Student: The site on my target, the thioredoxin-like protein Clot from Kingdonia uniflora, has a proline set between two nearby cysteines. How does my minibinder meet it?

Target: MPLKIVDATLSTFDQVFEKFKSENKPKFILFLADKNPSTNLSWCPDCVDAEPVIYKKLEASSDDLELLRAYVGDRPTWRNPHHPWRVDSKFKLKGVPTLVRWENDTINGRLEDHEAHIESKIDALLNGN

Starting binder: MTREERAEELKRAILAFFKRLSLEEQKRFLRIVRELARYAEYNGVDEEIIDFLYELWRRDYLAYKAHKAAQ

The two are predicted to dock like this:
């Protein structure tokens, strides 16, 4: 199944997220470190490892699902303890990558940075477990 | 020579060394640098040290990808 991906930055997230929430399909948010545009390489090694595995699993799903990729900014921006998504009461982000399932106007499942590359955990998240 | 220039010179020297490693040794080296950077970050070590480790990892990782693609 082709994977529908929408991208957001800190500045565009609110607008993108409101539209995303209105979609009537399985929805996931992947919080990622920014990439250098010259090399297309994330500053976070864990994101480099996890992205291919995550996309492979989501693309193999038979469901018509949507992925919001939320870029947290460069490393100095992310390391700020007052980063908007660290302090956000919904997300309370602790690391990148973080993969969440968004269902019924809330987070219904979550893989933290040390989990988001693990195939069986991604499978469980996709199945709603 | 400035601190930044010395750090750049060191990263260049490490890259030259890294390029002489086998693919397997390069993977192990990258894993070690990644873990050191995360441990340093978790423990709140000087930000210049953390920055150096992540930039070292990134430069060597790009060289590893090129080496792997050439096989």
């Amino acid at each position: 199944m082709p994977l529908k991906i929408v991208d957001a930055t800190l500045s565009t997230f609110d607008q993108v997220f409101e539209k995303f929430k209105s979609e009537n399909k399985p929805k996931f948010i992947l919080f990622l470190a920014d990439k250098n545009p010259s090399t297309n390489l994330s500053w976070c090694p864990d994101c480099v490892d996890a992205e291919p595995v995550i996309y492979k699993k989501l693309e193999a799903s038979s469901d018509d699902l949507e992925l919001l990729r939320a870029y947290v900014g460069d490393r100095p921006t992310w390391r700020n303890p007052h980063h908007p998504w660290r302090v956000d009461s919904k997300f309370k982000l602790k690391g990148v990558p973080t993969l969440v399932r968004w269902e019924n106007d809330t987070i219904n499942g979550r893989l933290e940075d040390h989990e988001a590359h693990i195939e069986s955990k991604i499978d469980a998240l996709l199945n709603g477990n | 020579m400035t601190r930044e220039e010395r750090a750049e010179e060191l990263k260049r020297a490490i890259l030259a060394f890294f390029k002489r490693l086998s693919l397997e040794e390069q993977k192990r080296f990258l894993r070690i640098v990644r873990e050191l950077a995360r441990y340093a970050e978790y423990n709140g070590v000087d930000e210049e040290i953390i920055d150096f480790l992540y930039e070292l990892w990134r430069r060597d990782y790009l060289a590893y990808k090129a080496h792997k693609a050439a096989q």

Tutor: Its second and third helices cover that proline, target P45, and reach charged residues on either side. All structures and binding changes here come from computer prediction, with nothing measured at the bench. We compare each trial with the parent, the best design so far.

Student: Binder E47 forms a salt bridge with target R79, and binder L62 rests against target T39 and L41. Can I order E47R+L62I without losing binding?

Tutor: No, binding is predicted to drop, and no reliable pose emerges. Arginine facing arginine may repel, though L62I could also contribute.

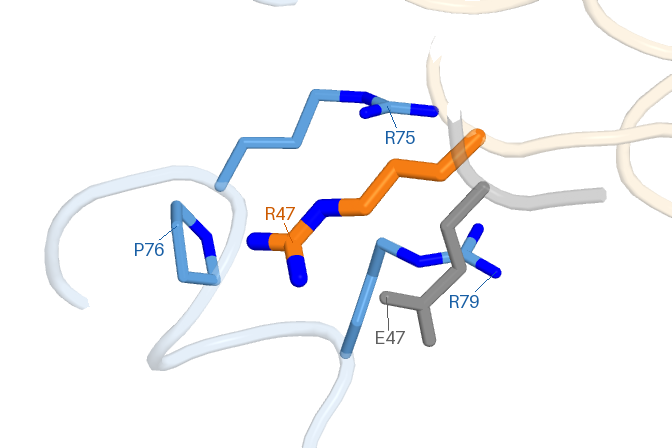
E47R beside target R75, P76 and R79, with the old side chain gray, the new one orange and target residues blue. Only one of the repeated predictions is pictured each time, with dashes for its possible hydrogen bonds; the description keeps to bonds found in a majority of the models.

Student: Binder R34 touches target P45 and pairs with D46 and D49, while binder E41 pairs with target R79. Is R34K+E41K a better binder than the parent?

Tutor: Yes, far better by prediction, and it becomes the parent. K34 keeps P45 and D49, while K41 bridges to target D113. Binder Y42 gains a hydrogen bond to D113 and contact with target H114. A positive charge at 41 may suit this acidic patch, but neither mutation is tried alone.

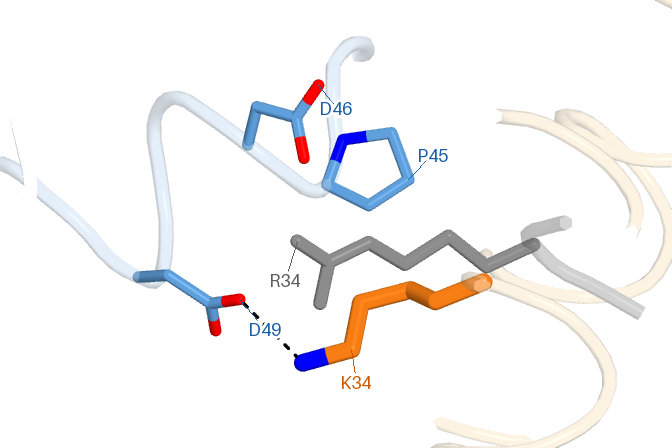
R34K with target P45, D46 and D49.

Student: Binder I50 grazes target R75, and binder W57 lies against target L41, P45 and V48. Does I50K+W57Y weaken binding?

Tutor: Yes, it is predicted to be much weaker, with no dependable pose. Tyrosine may cover that nonpolar patch less fully, or lysine may repel R75.

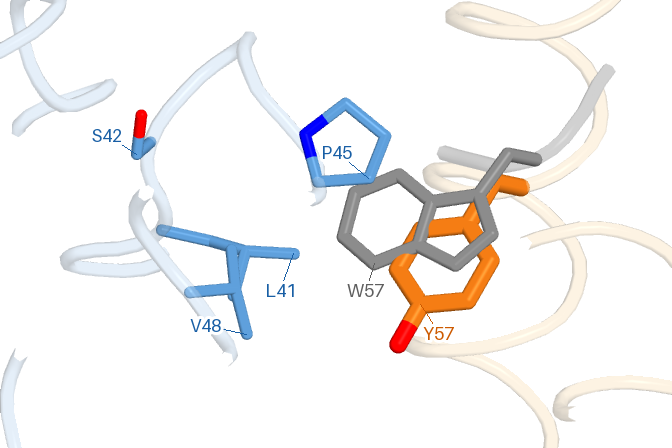
W57Y with target L41, S42, P45 and V48.

Student: Binder Y42 contacts target D113 and H114, and I50 skims target R75. Can Y42F+I50V out-bind the parent?

Tutor: No, it falls far short in the prediction, and its placement is uncertain. Phenylalanine lacks the hydroxyl for bonding to D113, but the smaller valine could matter too.

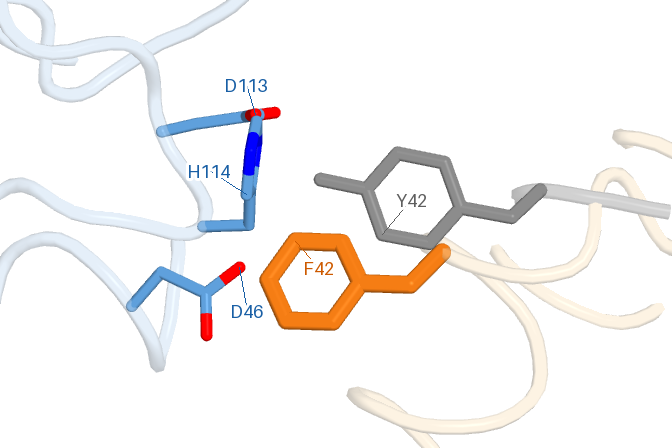
Y42F with target D46, D113 and H114.

Student: Besides those Y42 and I50 contacts, binder R58 brushes target L41 and binder Y61 packs against it. Will the target be bound less tightly after Y42K+I50V+R58Y+Y61I?

Tutor: Yes, far less tightly, the model suggests, and it finds no convincing pose. Losing the rings at 42 and 61 may cost packing, but I can't single out a mutation.

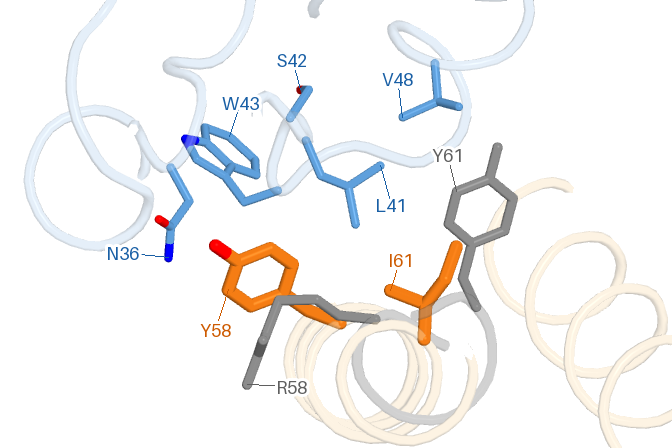
R58Y and Y61I with target N36, L41, S42, W43 and V48.

Student: Binder T2 sits in a loop with no lasting target contact. Can I order T2S without losing binding?

Tutor: Yes, binding is predicted to improve, so this is the new parent. S2 also stays clear of the target. Binder K41 gains a hydrogen bond to target V96's backbone, while the binder's Y42 bond to D113 and E47 bridge to R79 disappear. These distant shifts don't clearly explain the gain.

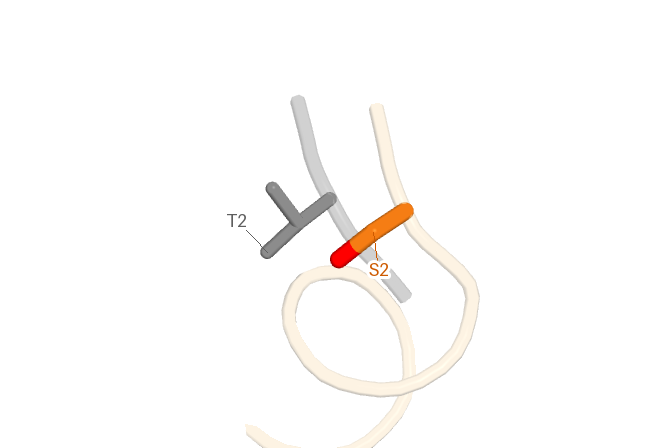
T2S, with no target residue close enough to draw.

Student: Binder K34 and R38 pair with the target's aspartates, W57 covers target L41, P45 and V48, and Y61 touches L41. Is K34R+R38A+W57H+Y61L the better binder?

Tutor: No, it is a far poorer one by prediction, without a trustworthy pose. Removing R38's charge and shrinking both aromatics plausibly undermines salt bridges and packing together.

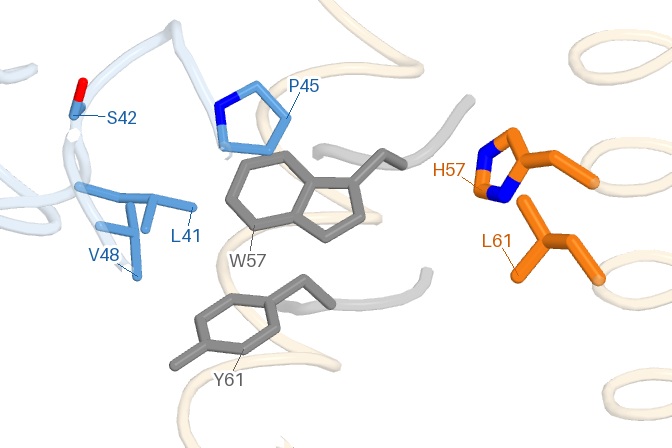
W57H and Y61L laid onto the parent's pose, with target L41, S42, P45 and V48.

Student: Binder V45, in a loop, and K68, in the third helix, have no steady target partners. Does V45A+K68E weaken binding?

Tutor: No, predicted binding is about unchanged, so the parent stays. Neither replacement engages the target, which probably explains the tie.

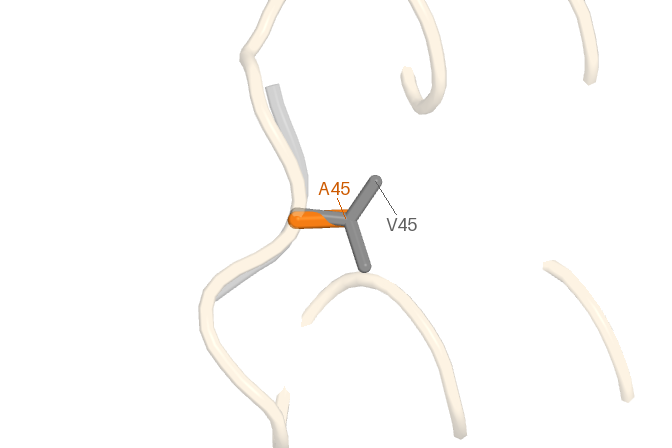
V45A, with no target residue close enough to draw.

Student: Binder K41 now reaches target D46, D113 and V96, and Y42 leans on target H114. Can K41E+Y42K out-bind the parent?

Tutor: No, it is predicted to fall far short. The pose shifts, E41 pairs with target R75 and R79, and K42 finds no steady partner. The new salt bridges apparently don't make up for the contacts lost around D113 and H114.

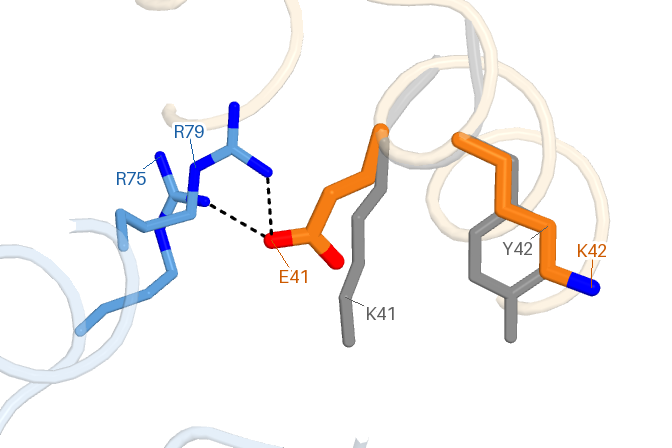
K41E and Y42K with target R75 and R79, the old binder laid onto the new pose.

Student: Binder A37, V45 and E55 make no steady target contact, and R58 only brushes target L41. Will the target be bound less tightly after A37I+V45A+E55D+R58Y?

Tutor: No, much more tightly in the model, and this becomes the parent. Y58 hydrogen-bonds to target T39 and packs against L41 and S42. Binder I37 grazes target P45, and binder Y61 gains target V48, while A45 and D55 make no steady contact.

Tyrosine's ring and hydroxyl seem well matched to this partly polar loop. Still, R58Y isn't isolated, and it also appears in the earlier combination that fares badly.

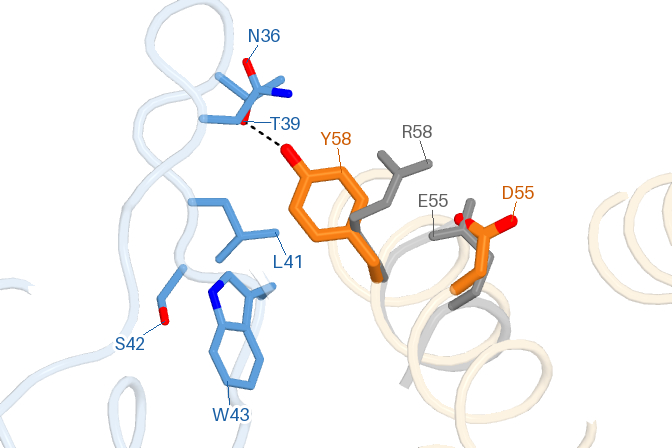
R58Y and E55D with target N36, T39, L41, S42 and W43.

Student: Binder D60, in the third helix, has no regular target contact. Can I order D60L without losing binding?

Tutor: Yes, predicted binding holds steady, and we keep the parent. Leucine doesn't engage the target either, so it likely adds no useful packing.

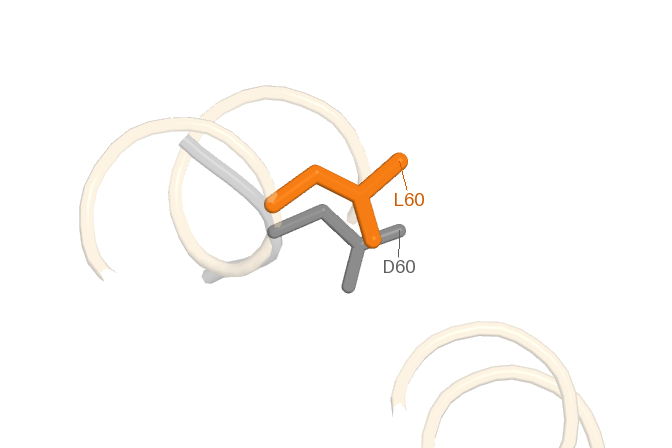
D60L, with no target residue close enough to draw.

Student: Binder I37 lightly touches target P45. Is the I37R version better than the parent?

Tutor: No, it is computed to be far poorer. R37 skims P45 and D46 without forming a salt bridge, and binder D55 replaces E47 as a partner of target R75. Alanine and isoleucine both serve here, so a long, charged side chain probably fits badly beside the proline.

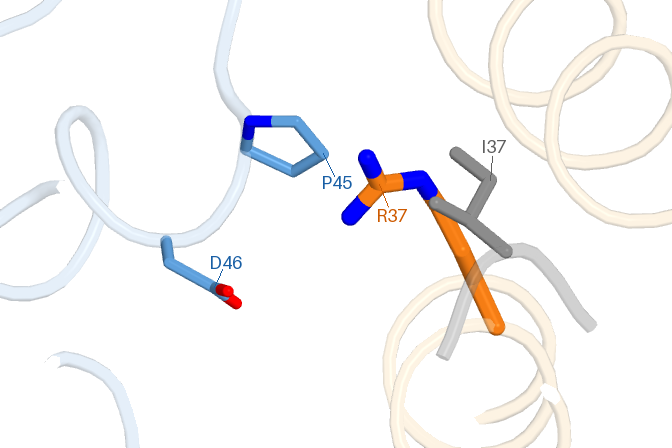
I37R with target P45 and D46.

Student: In this parent, binder K41 only grazes target D113, and I50 grazes target R75. Does K41E+I50V weaken binding?

Tutor: Yes, greatly, according to the prediction. E41 again pairs with target R75 and R79, and V50 still skims R75. Binder D51 loses R79, and binder L62 leaves target T39 and L41. Glutamate may draw the binder toward the arginines at the expense of other contacts, though valine's share is unknown.

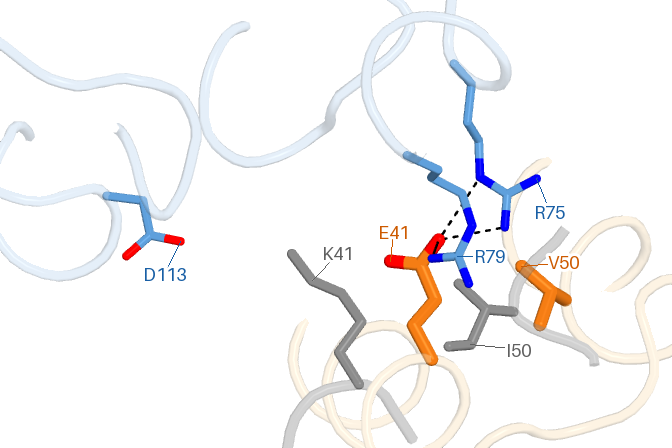
K41E and I50V with target R75, R79 and D113.

Student: Binder K27 and E35, in the second helix, have no stable target partners. Can K27E+E35R out-bind the parent?

Tutor: No, the predicted result is a tie, so the parent stands. Neither reversed charge finds a target partner, which is probably why.

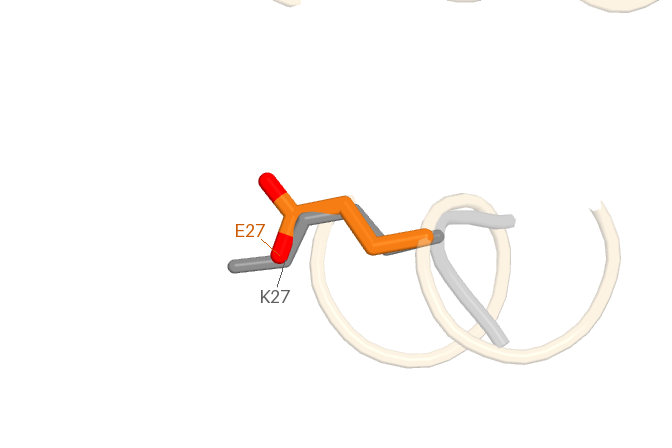
K27E, with no target residue close enough to draw.

Student: Binder M1, at the chain's tip, makes no steady target contact. Will the target be bound less tightly after M1Q?

Tutor: No, about equally tightly in the model, and it isn't carried forward. Glutamine likewise stays off the interface.

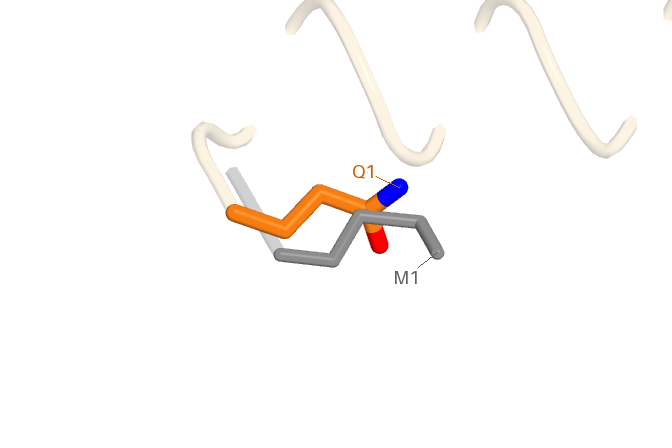
M1Q, with no target residue close enough to draw.

Student: Binder L21 lies in a loop without lasting target contact. Can I order L21M without losing binding?

Tutor: Yes, binding is expected to hold, and the parent remains. Methionine is similarly nonpolar and also misses the target.

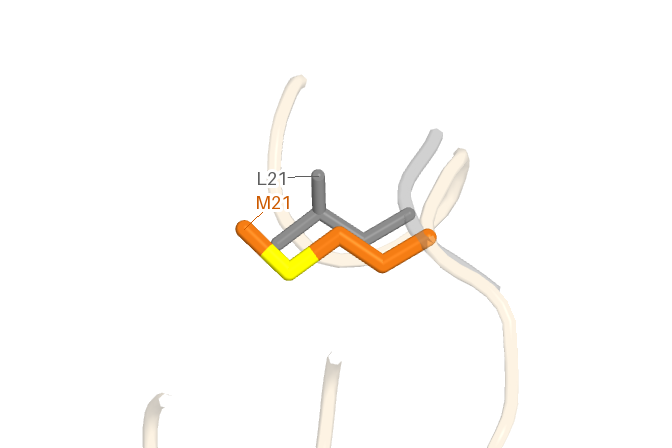
L21M, with no target residue close enough to draw.

Student: Binder K41 grazes target D113, and Y42 now has no steady partner. Binder W57 covers target C44, P45 and V48, and L62 meets target T39 and L41. Is K41L+Y42Q+W57L+L62E the better binder?

Tutor: No, it is predicted to be far poorer, with no credible pose. Shrinking the tryptophan and putting a charge against target L41 could both spoil packing, though the effects can't be separated.

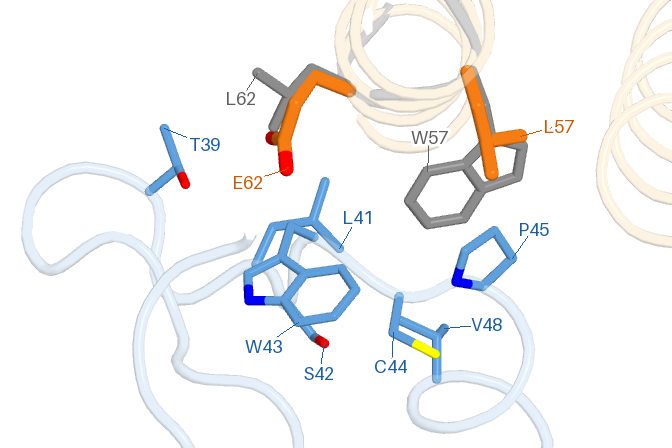
W57L and L62E laid onto the parent's pose, with target T39, L41, S42, W43, C44, P45 and V48.

Student: Which design is best overall, and what does this target want?

Tutor: The best carries T2S+R34K+A37I+E41K+V45A+E55D+R58Y. It is predicted to bind far better than the start, with a confidently modelled interface.

Final binder: MSREERAEELKRAILAFFKRLSLEEQKRFLRIVKELIRYAKYNGADEEIIDFLYDLWYRDYLAYKAHKAAQ

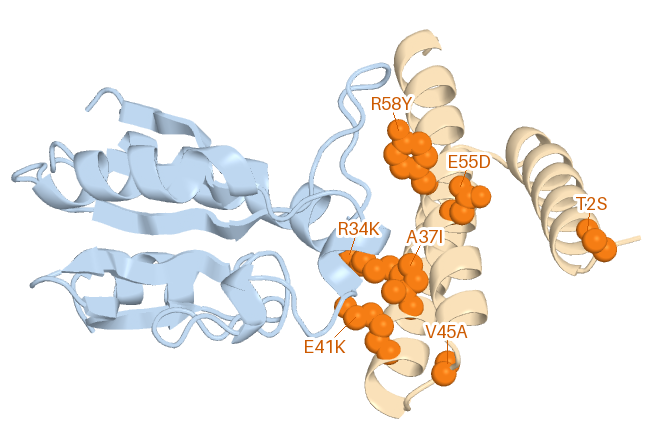
The final complex, with the target pale blue, the binder pale orange and side chains that differ from the start as orange spheres.

Tutor: The predictions favor broad aromatic cover from the third helix. Binder Y54 and W57 lie over target P45 and its neighbors, while binder Y58, Y61 and L62 gather around target L41, with Y58 hydrogen-bonding to T39.

They also favor matched charges on the flanks: positive binder K34 and R38 against target D49 and D46, and negative binder E47 and D51 against target R75 and R79. Lysine looks preferable to glutamate at binder 41, near target D113, and a nonpolar side chain suits binder 37.

The clearest mutation to avoid is I37R. Shrinking W57 or Y61, reversing the charge of E47 or K41, and replacing Y42, I50 or L62 also look risky, though that evidence comes only from combined mutations.